Interviewer: The target is a TfoX N-terminal domain-containing protein from Catenulispora.

Target sequence: MSATQERFAELVARYLGVEGVTCPGTEPGARGFGRGGLKVNGKLFAMVSQDRLVLKLPSERVDQLSADGAGDRFDPRKNGVEMREWLVVDPDSDVDWERLAEEARVFVGAGGK

Starting minibinder: SMIDEFLEEYPDVDDEDFDAAFLAFLEQKFGEELSEEELQKLFNENYDEFKAAFKKKKKKKKQ

Predicted complex (target, then binder):
């Protein structure tokens, strides 16, 4: 397990028992705690992809964080088509994963109506 | 099938989030077995089939 995946599992653990939040790897037969994405009301808000934290945030917040050097817009197909509401966090940045993940949870949870 | 597993695991994903959900599913299932390059190839090669199945499931759910 990579350091990023271990840190993500620690992040996932902070959401155990939080109403509306489904933590990956907690169901019977799961491959391992923290493997998969965090969901609020069934909607994905945080995951690890390519050994980096990926978060769903408002597009204006993603652009601000990118301008600050904290990450970039997510391009999951690697074809130049970026997802405006998904940030890939730069692992060398000093951002607070817990704060950003909570911003993501609130954003996705508020839009889940 | 893998498509059925994906649709069962991500039943409430919005259309704009499909790419992230599909990649999250592949990372969950194959992330320890495949390199980043291999996983990206698997994602790209299966993208259209999974997206078509996803859209079909979403149409049925809205009815």
């Amino acid at each position: 397990m990579s350091a990023t995946q271990e840190r993500f599992a620690e992040l996932v653990a902070r959401y155990l028992g939080v109403e509306g939040v489904t933590c990956p790897g907690t169901e019977p037969g799961a491959r391992g705690f923290g493997r998969g994405g965090l969901k609020v009301n069934g909607k994905l808000f945080a995951m690890v992809s390519q050994d980096r934290l990926v978060l769903k945030l408002p597009s204006e917040r993603v652009d601000q964080l990118s301008a600050d050097g904290a990450g970039d817009r997510f391009d999951p197909r690697k074809n130049g088509v970026e997802m405006r509401e998904w940030l890939v966090v730069d692992p060398d940045s000093d951002v607070d994963w817990e704060r950003l993940a909570e911003e993501a949870r609130v954003f996705v949870g508020a839009g889940g109506k | 099938s893998m498509i059925d597993e994906f649709l069962e695991e991500y039943p409430d994903v919005d259309d704009e989030d499909f790419d992230a959900a599909f990649l999250a599913f592949l990372e969950q299932k194959f992330g320890e077995e495949l390199s980043e390059e291999e996983l990206q190839k698997l994602f790209n090669e299966n993208y259209d089939e999974f997206k078509a199945a996803f859209k079909k499931k979403k149409k049925k759910k809205k009815q």

Designer: Every structure here is a prediction, and every verdict on binding rests on computed interface scores rather than experiments.

Interviewer: How does the binder fare with A24->S + F43->A + Y47->F?

Designer: It is predicted to bind more weakly, so the start remains the reference. In helix 3, F43 and Y47 originally lie against target R77. Their replacements meet target F33 in a different pose, while position 24 in helix 2 moves from target M47 to P76 and M83. Losing the ring at 43 may remove an anchor, but no swap is isolated.

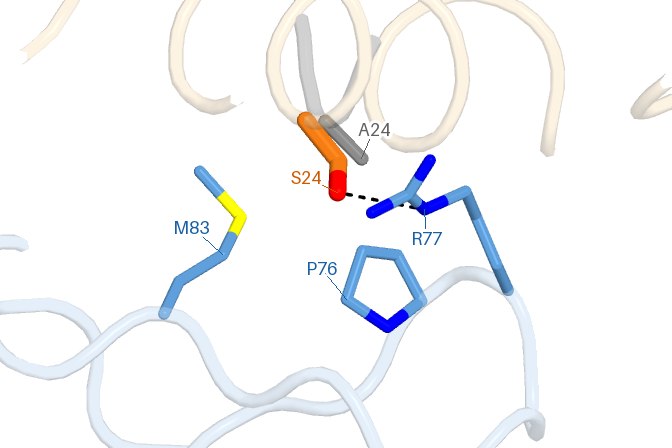
A24->S near target P76, R77 and M83, with the old binder laid onto the new pose, the old side chain gray, the new one orange and target residues blue. Each close-up shows one of several predicted models, with close polar atoms joined by dashes; the text counts only contacts that most of the models share.

Interviewer: What about N44->E, in helix 3?

Designer: That is predicted to boost binding and becomes the reference. Either side chain only grazes target R77, though a negative charge plausibly suits that neighbor. The visible gains lie elsewhere: binder E27 forms a salt bridge with target R35, and binder G31 and E32 gain hydrogen bonds to the same loop.

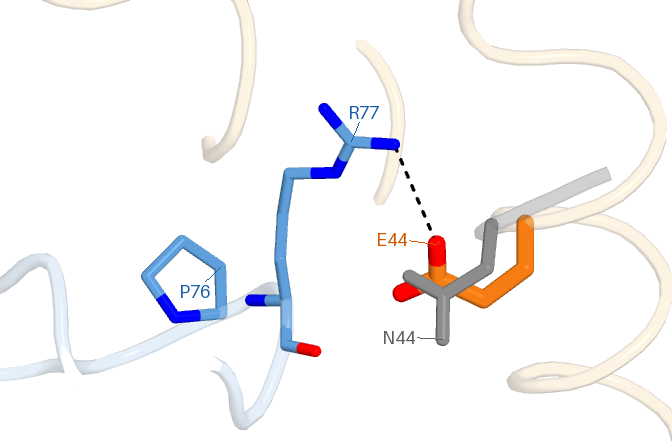
N44->E beside target P76 and R77.

Interviewer: With E44 kept, what does A24->F do?

Designer: It underperforms in silico. Alanine touches target L44, whereas phenylalanine reaches target G36, G37 and M47. The recently gained bonds from binder E27, G31 and E32 disappear, suggesting that the ring's packing competes with that polar network.

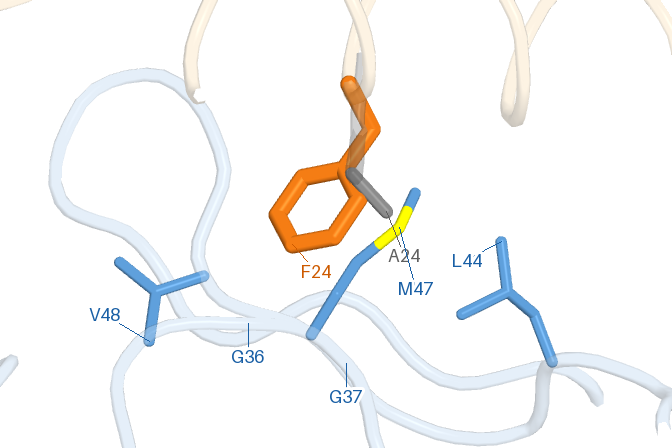
A24->F among target G36, G37, L44 and M47.

Interviewer: And Y47->F on its own?

Designer: The swap is predicted to be harmful. Both rings rest against target R77, and only the hydroxyl is removed. The contacts don't explain the loss.

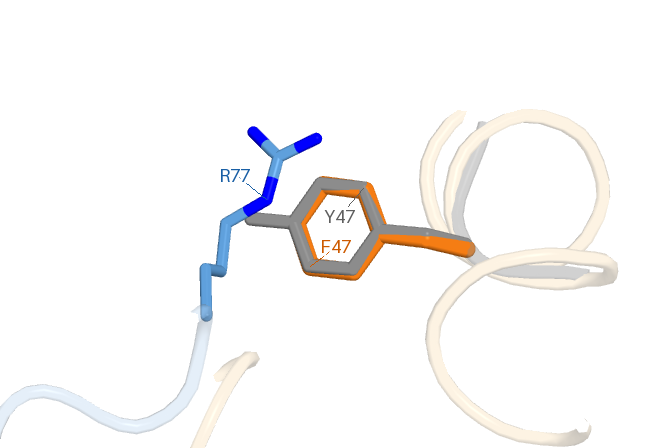
Y47->F beside target R77.

Interviewer: What happens with Q40->D + F43->E + E44->W, all in helix 3?

Designer: This variant is inferior by the score. D40 and E43 form salt bridges with target K78 and R77, respectively, and W44 leans on that arginine. However, Q40's hydrogen bonds to target Q50 and the P76 backbone vanish, as does F43's packing against that proline. Charge pairing may be a poor substitute for that fit.

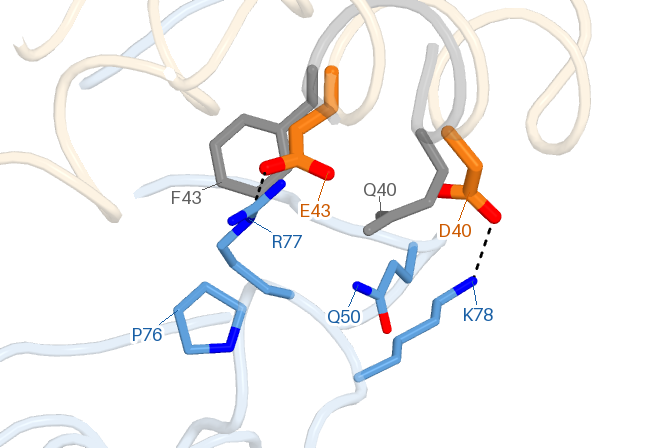
Q40->D + F43->E near target Q50, P76, R77 and K78.

Interviewer: How about Y10->V + D14->H + Y47->L?

Designer: Together they are predicted to diminish binding. In the binder's first loop, valine loses tyrosine's contact with target K39, and histidine offers target K43 a hydrogen bond in place of a salt bridge. L47 still touches target R77. A looser loop is one possible cause.

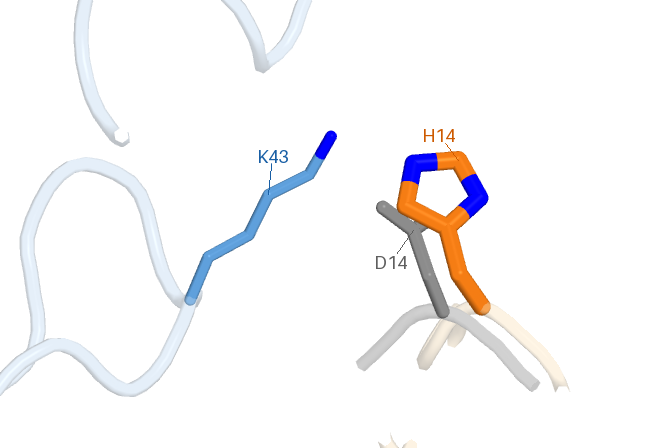
D14->H beside target K43.

Interviewer: What comes of D12->H + D19->V + G31->V?

Designer: The variant is predicted to bind far more weakly. Loop position 12 loses its backbone hydrogen bond to target K43. In helix 2, position 19 lets go of target M83, and V31 touches target R35 without glycine's backbone hydrogen bond. Binder E27 also loses its salt bridge there. Branched valine may not suit the backbone shape at 31, though any of these swaps could contribute.

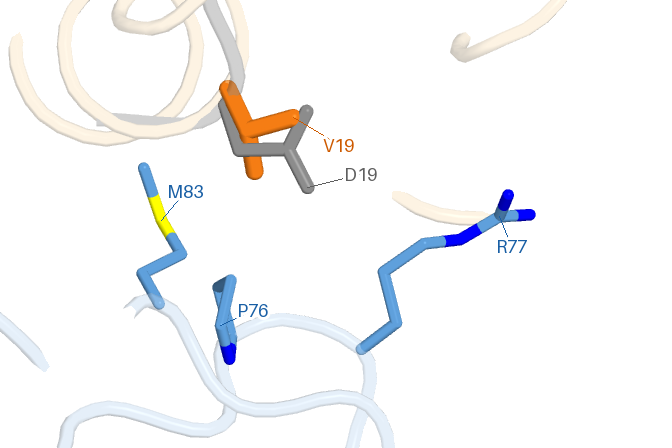
D19->V near target P76, R77 and M83.

Interviewer: What does E27->D do in helix 2?

Designer: It is far inferior by the score, and no reliable binding arrangement emerges. Glutamate pairs with target R35 in the reference. Aspartate keeps the charge but is a carbon shorter and less favorable in helices, so reach or helix stability may matter.

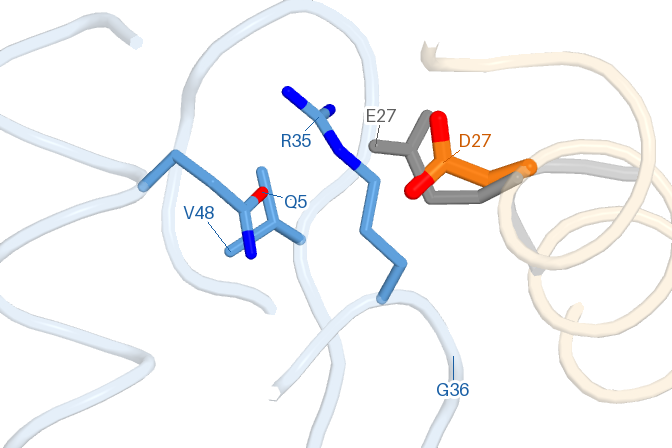
E27->D laid onto the reference pose, near target Q5, R35, G36 and V48.

Interviewer: And Y10->F + D12->S + E44->H?

Designer: That combination underperforms in silico. F10 and S12 preserve the contacts with target K39, G42 and K43, and H44 adds a hydrogen bond to the target R77 backbone. The contacts offer no clear cause, although removing negative charges near basic residues could be costly.

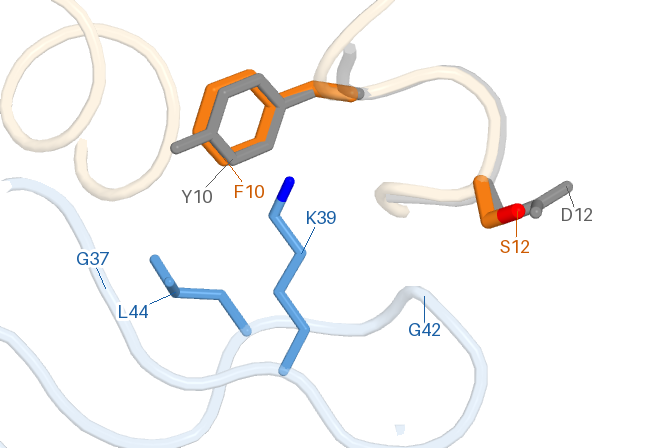
Y10->F + D12->S near target G37, K39, G42 and L44.

Interviewer: What about E9->F, in helix 1?

Designer: It is predicted to be harmful. The backbone hydrogen bond to target K39 survives, and the ring settles against target E27. An acidic side chain is probably a poor partner for a hydrophobic ring.

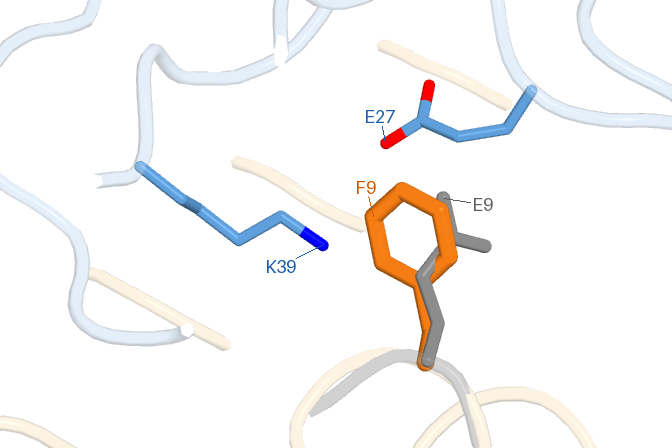
E9->F beside target E27 and K39.

Interviewer: How does L23->W fare in helix 2?

Designer: It is predicted to diminish binding. Tryptophan keeps leucine's contacts with target F74 and P76 and extends to M47 and Q50. It also hydrogen-bonds to the target P76 backbone, while binder Q40 loses its own bond there. The bulky ring may displace a useful interaction.

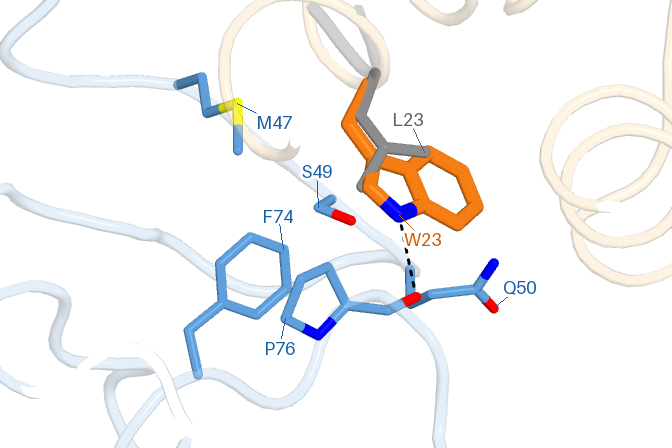
L23->W among target M47, Q50, F74 and P76.

Interviewer: What about E16->S + A24->N + Q28->Y, along that helix?

Designer: They are predicted to be harmless but bring no clear gain, so the reference stays. N24 hydrogen-bonds to the target backbone at R35 and G37, and Y28 spreads over target P24, G25, G32, R35 and G36. Position 16 remains marginal. A broader footprint need not improve the prediction.

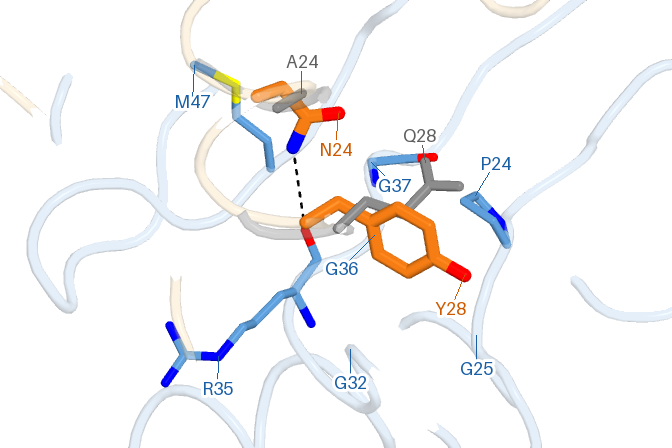
A24->N + Q28->Y near target P24, G25, G32, R35, G36, G37 and M47.

Interviewer: And A24->Y alone?

Designer: It underperforms badly in silico. Like phenylalanine, tyrosine covers target G36, G37 and M47 while the bonds from binder E27, G31 and E32 to that loop are lost. Its hydroxyl bonds to the target G37 backbone, perhaps without repaying the cost of shedding water.

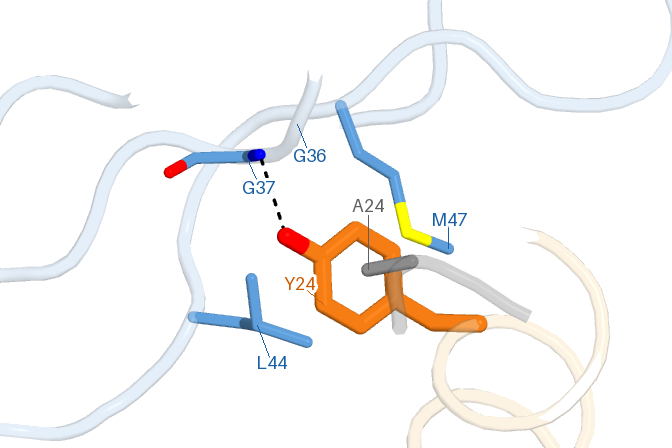
A24->Y among target G36, G37, L44 and M47.

Interviewer: What follows from D14->K + E32->H + Y47->R?

Designer: The variant is about level by the score and is not carried forward. Salt bridges from positions 14 and 32 to target K43 and R35 disappear, while K14 and R47 put positive charges near target K56 and R77. The contacts don't explain why this is tolerated.

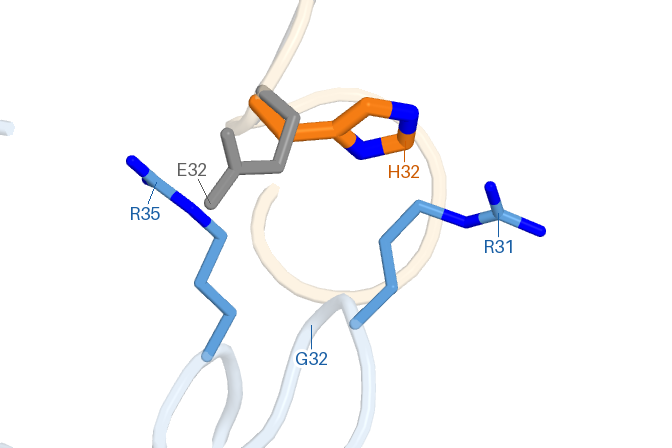
E32->H near target R31, G32 and R35.

Interviewer: How about D14->K + E27->Q + E44->Y?

Designer: This set is predicted to be very harmful, with no dependable pose to inspect. Glutamine cannot keep binder E27's salt bridge to target R35. Given the aspartate result, position 27 is a suspect, but three acidic residues go at once.

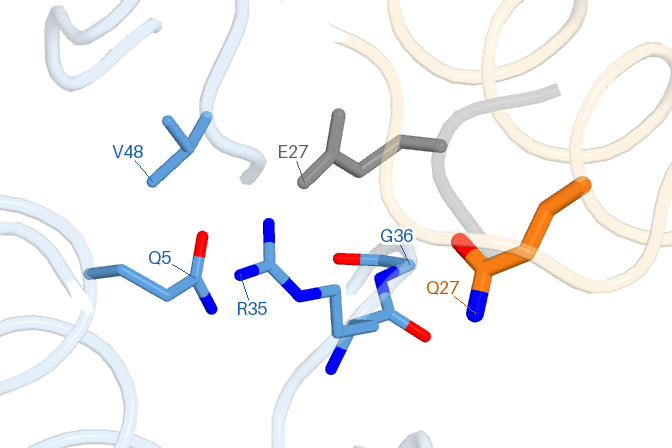
E27->Q laid onto the reference pose, near target Q5, R35, G36 and V48.

Interviewer: What does D12->E + A24->F + E32->Q give?

Designer: It is predicted to bind more tightly, and all three swaps enter the reference. E12 lies against target G42 and K43, F24 covers target G36, G37 and M47, and Q32 releases target G32 and R35. Binder Y10 gains target L44, and binder A20 gains target F74 and M83.

Since A24->F alone underperforms, one or both companions must matter. Perhaps a neutral residue at 32 suits an interface that relies less on target R35, or the longer acid at 12 fits better.

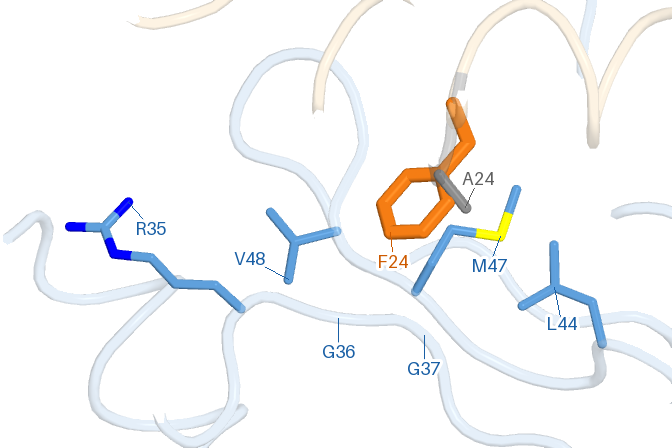
A24->F among target R35, G36, G37, L44 and M47.

Interviewer: From that reference, what about E16->D + D19->P + A21->I, in helix 2?

Designer: The variant is inferior by the score. Shortening E16 removes the salt bridge it now makes with target K56. P19 keeps target M83 but loses P76, and proline may strain the helix. I21 reaches target L44, apparently without compensating.

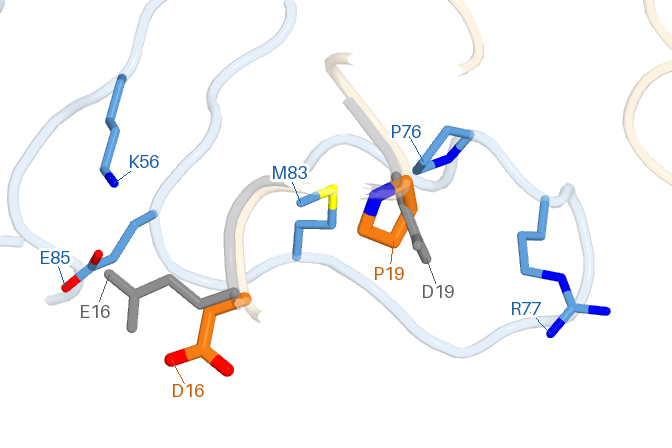
E16->D + D19->P near target K56, P76, R77, M83 and E85.

Interviewer: And E16->D + E33->F + A52->K?

Designer: They are predicted to diminish binding sharply. D16 again lacks the bridge to target K56, and binder Q40 loses its hydrogen bond to target Q50. Positions 33 and 52, in helices 2 and 3, have no lasting target contact before or after, so the size of the drop is not fully explained.

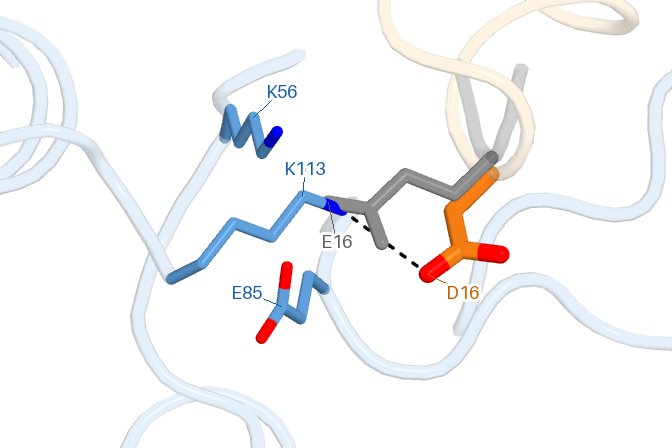
E16->D near target K56, E85 and K113.

Interviewer: Which design comes out best overall?

Designer: The one carrying D12->E + A24->F + E32->Q + N44->E. It is far superior to the start by the score, with a confidently predicted interface.

Final sequence: SMIDEFLEEYPEVDDEDFDAAFLFFLEQKFGQELSEEELQKLFEENYDEFKAAFKKKKKKKKQ

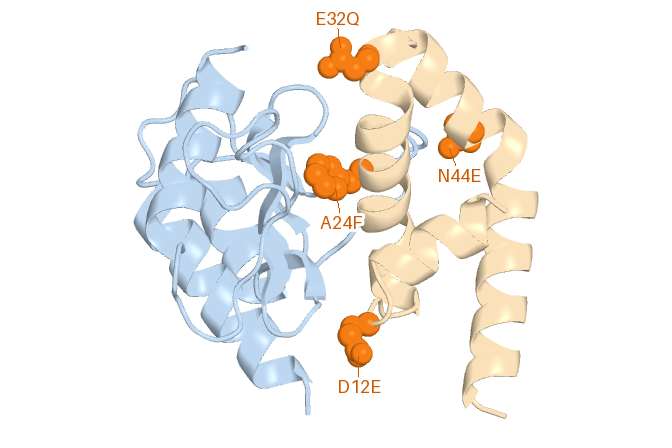
The final complex, with the target pale blue, the binder pale orange and side chains that differ from the start as orange spheres.

Interviewer: What does this target want from a binder?

Designer: The predictions favor a hydrophobic center on helix 2: small A20 against target F74, M83 and W86, L23 against target P76, and F24 over target G36, G37 and M47. That phenylalanine is favored only in the variant that also has E12 and Q32.

Around the center, they favor acids facing basic residues: binder E12 and D14 at target K43, E16 and D17 at target K56, and E44, which now forms a salt bridge, at target R77. Binder E27, now hydrogen-bonded to target S49, is best kept as glutamate. Binder Q40 supplies hydrogen bonds to target Q50 and P76, while the binder's rings cover long side chains, Y10 at target K39 and L44, and F43 and Y47 at target R77.

The predictions disfavor tryptophan at 23, tyrosine at 24, phenylalanine at 9 or 47, and variants that shorten the glutamates at 16 or 27. Added contacts need to be weighed against those they displace.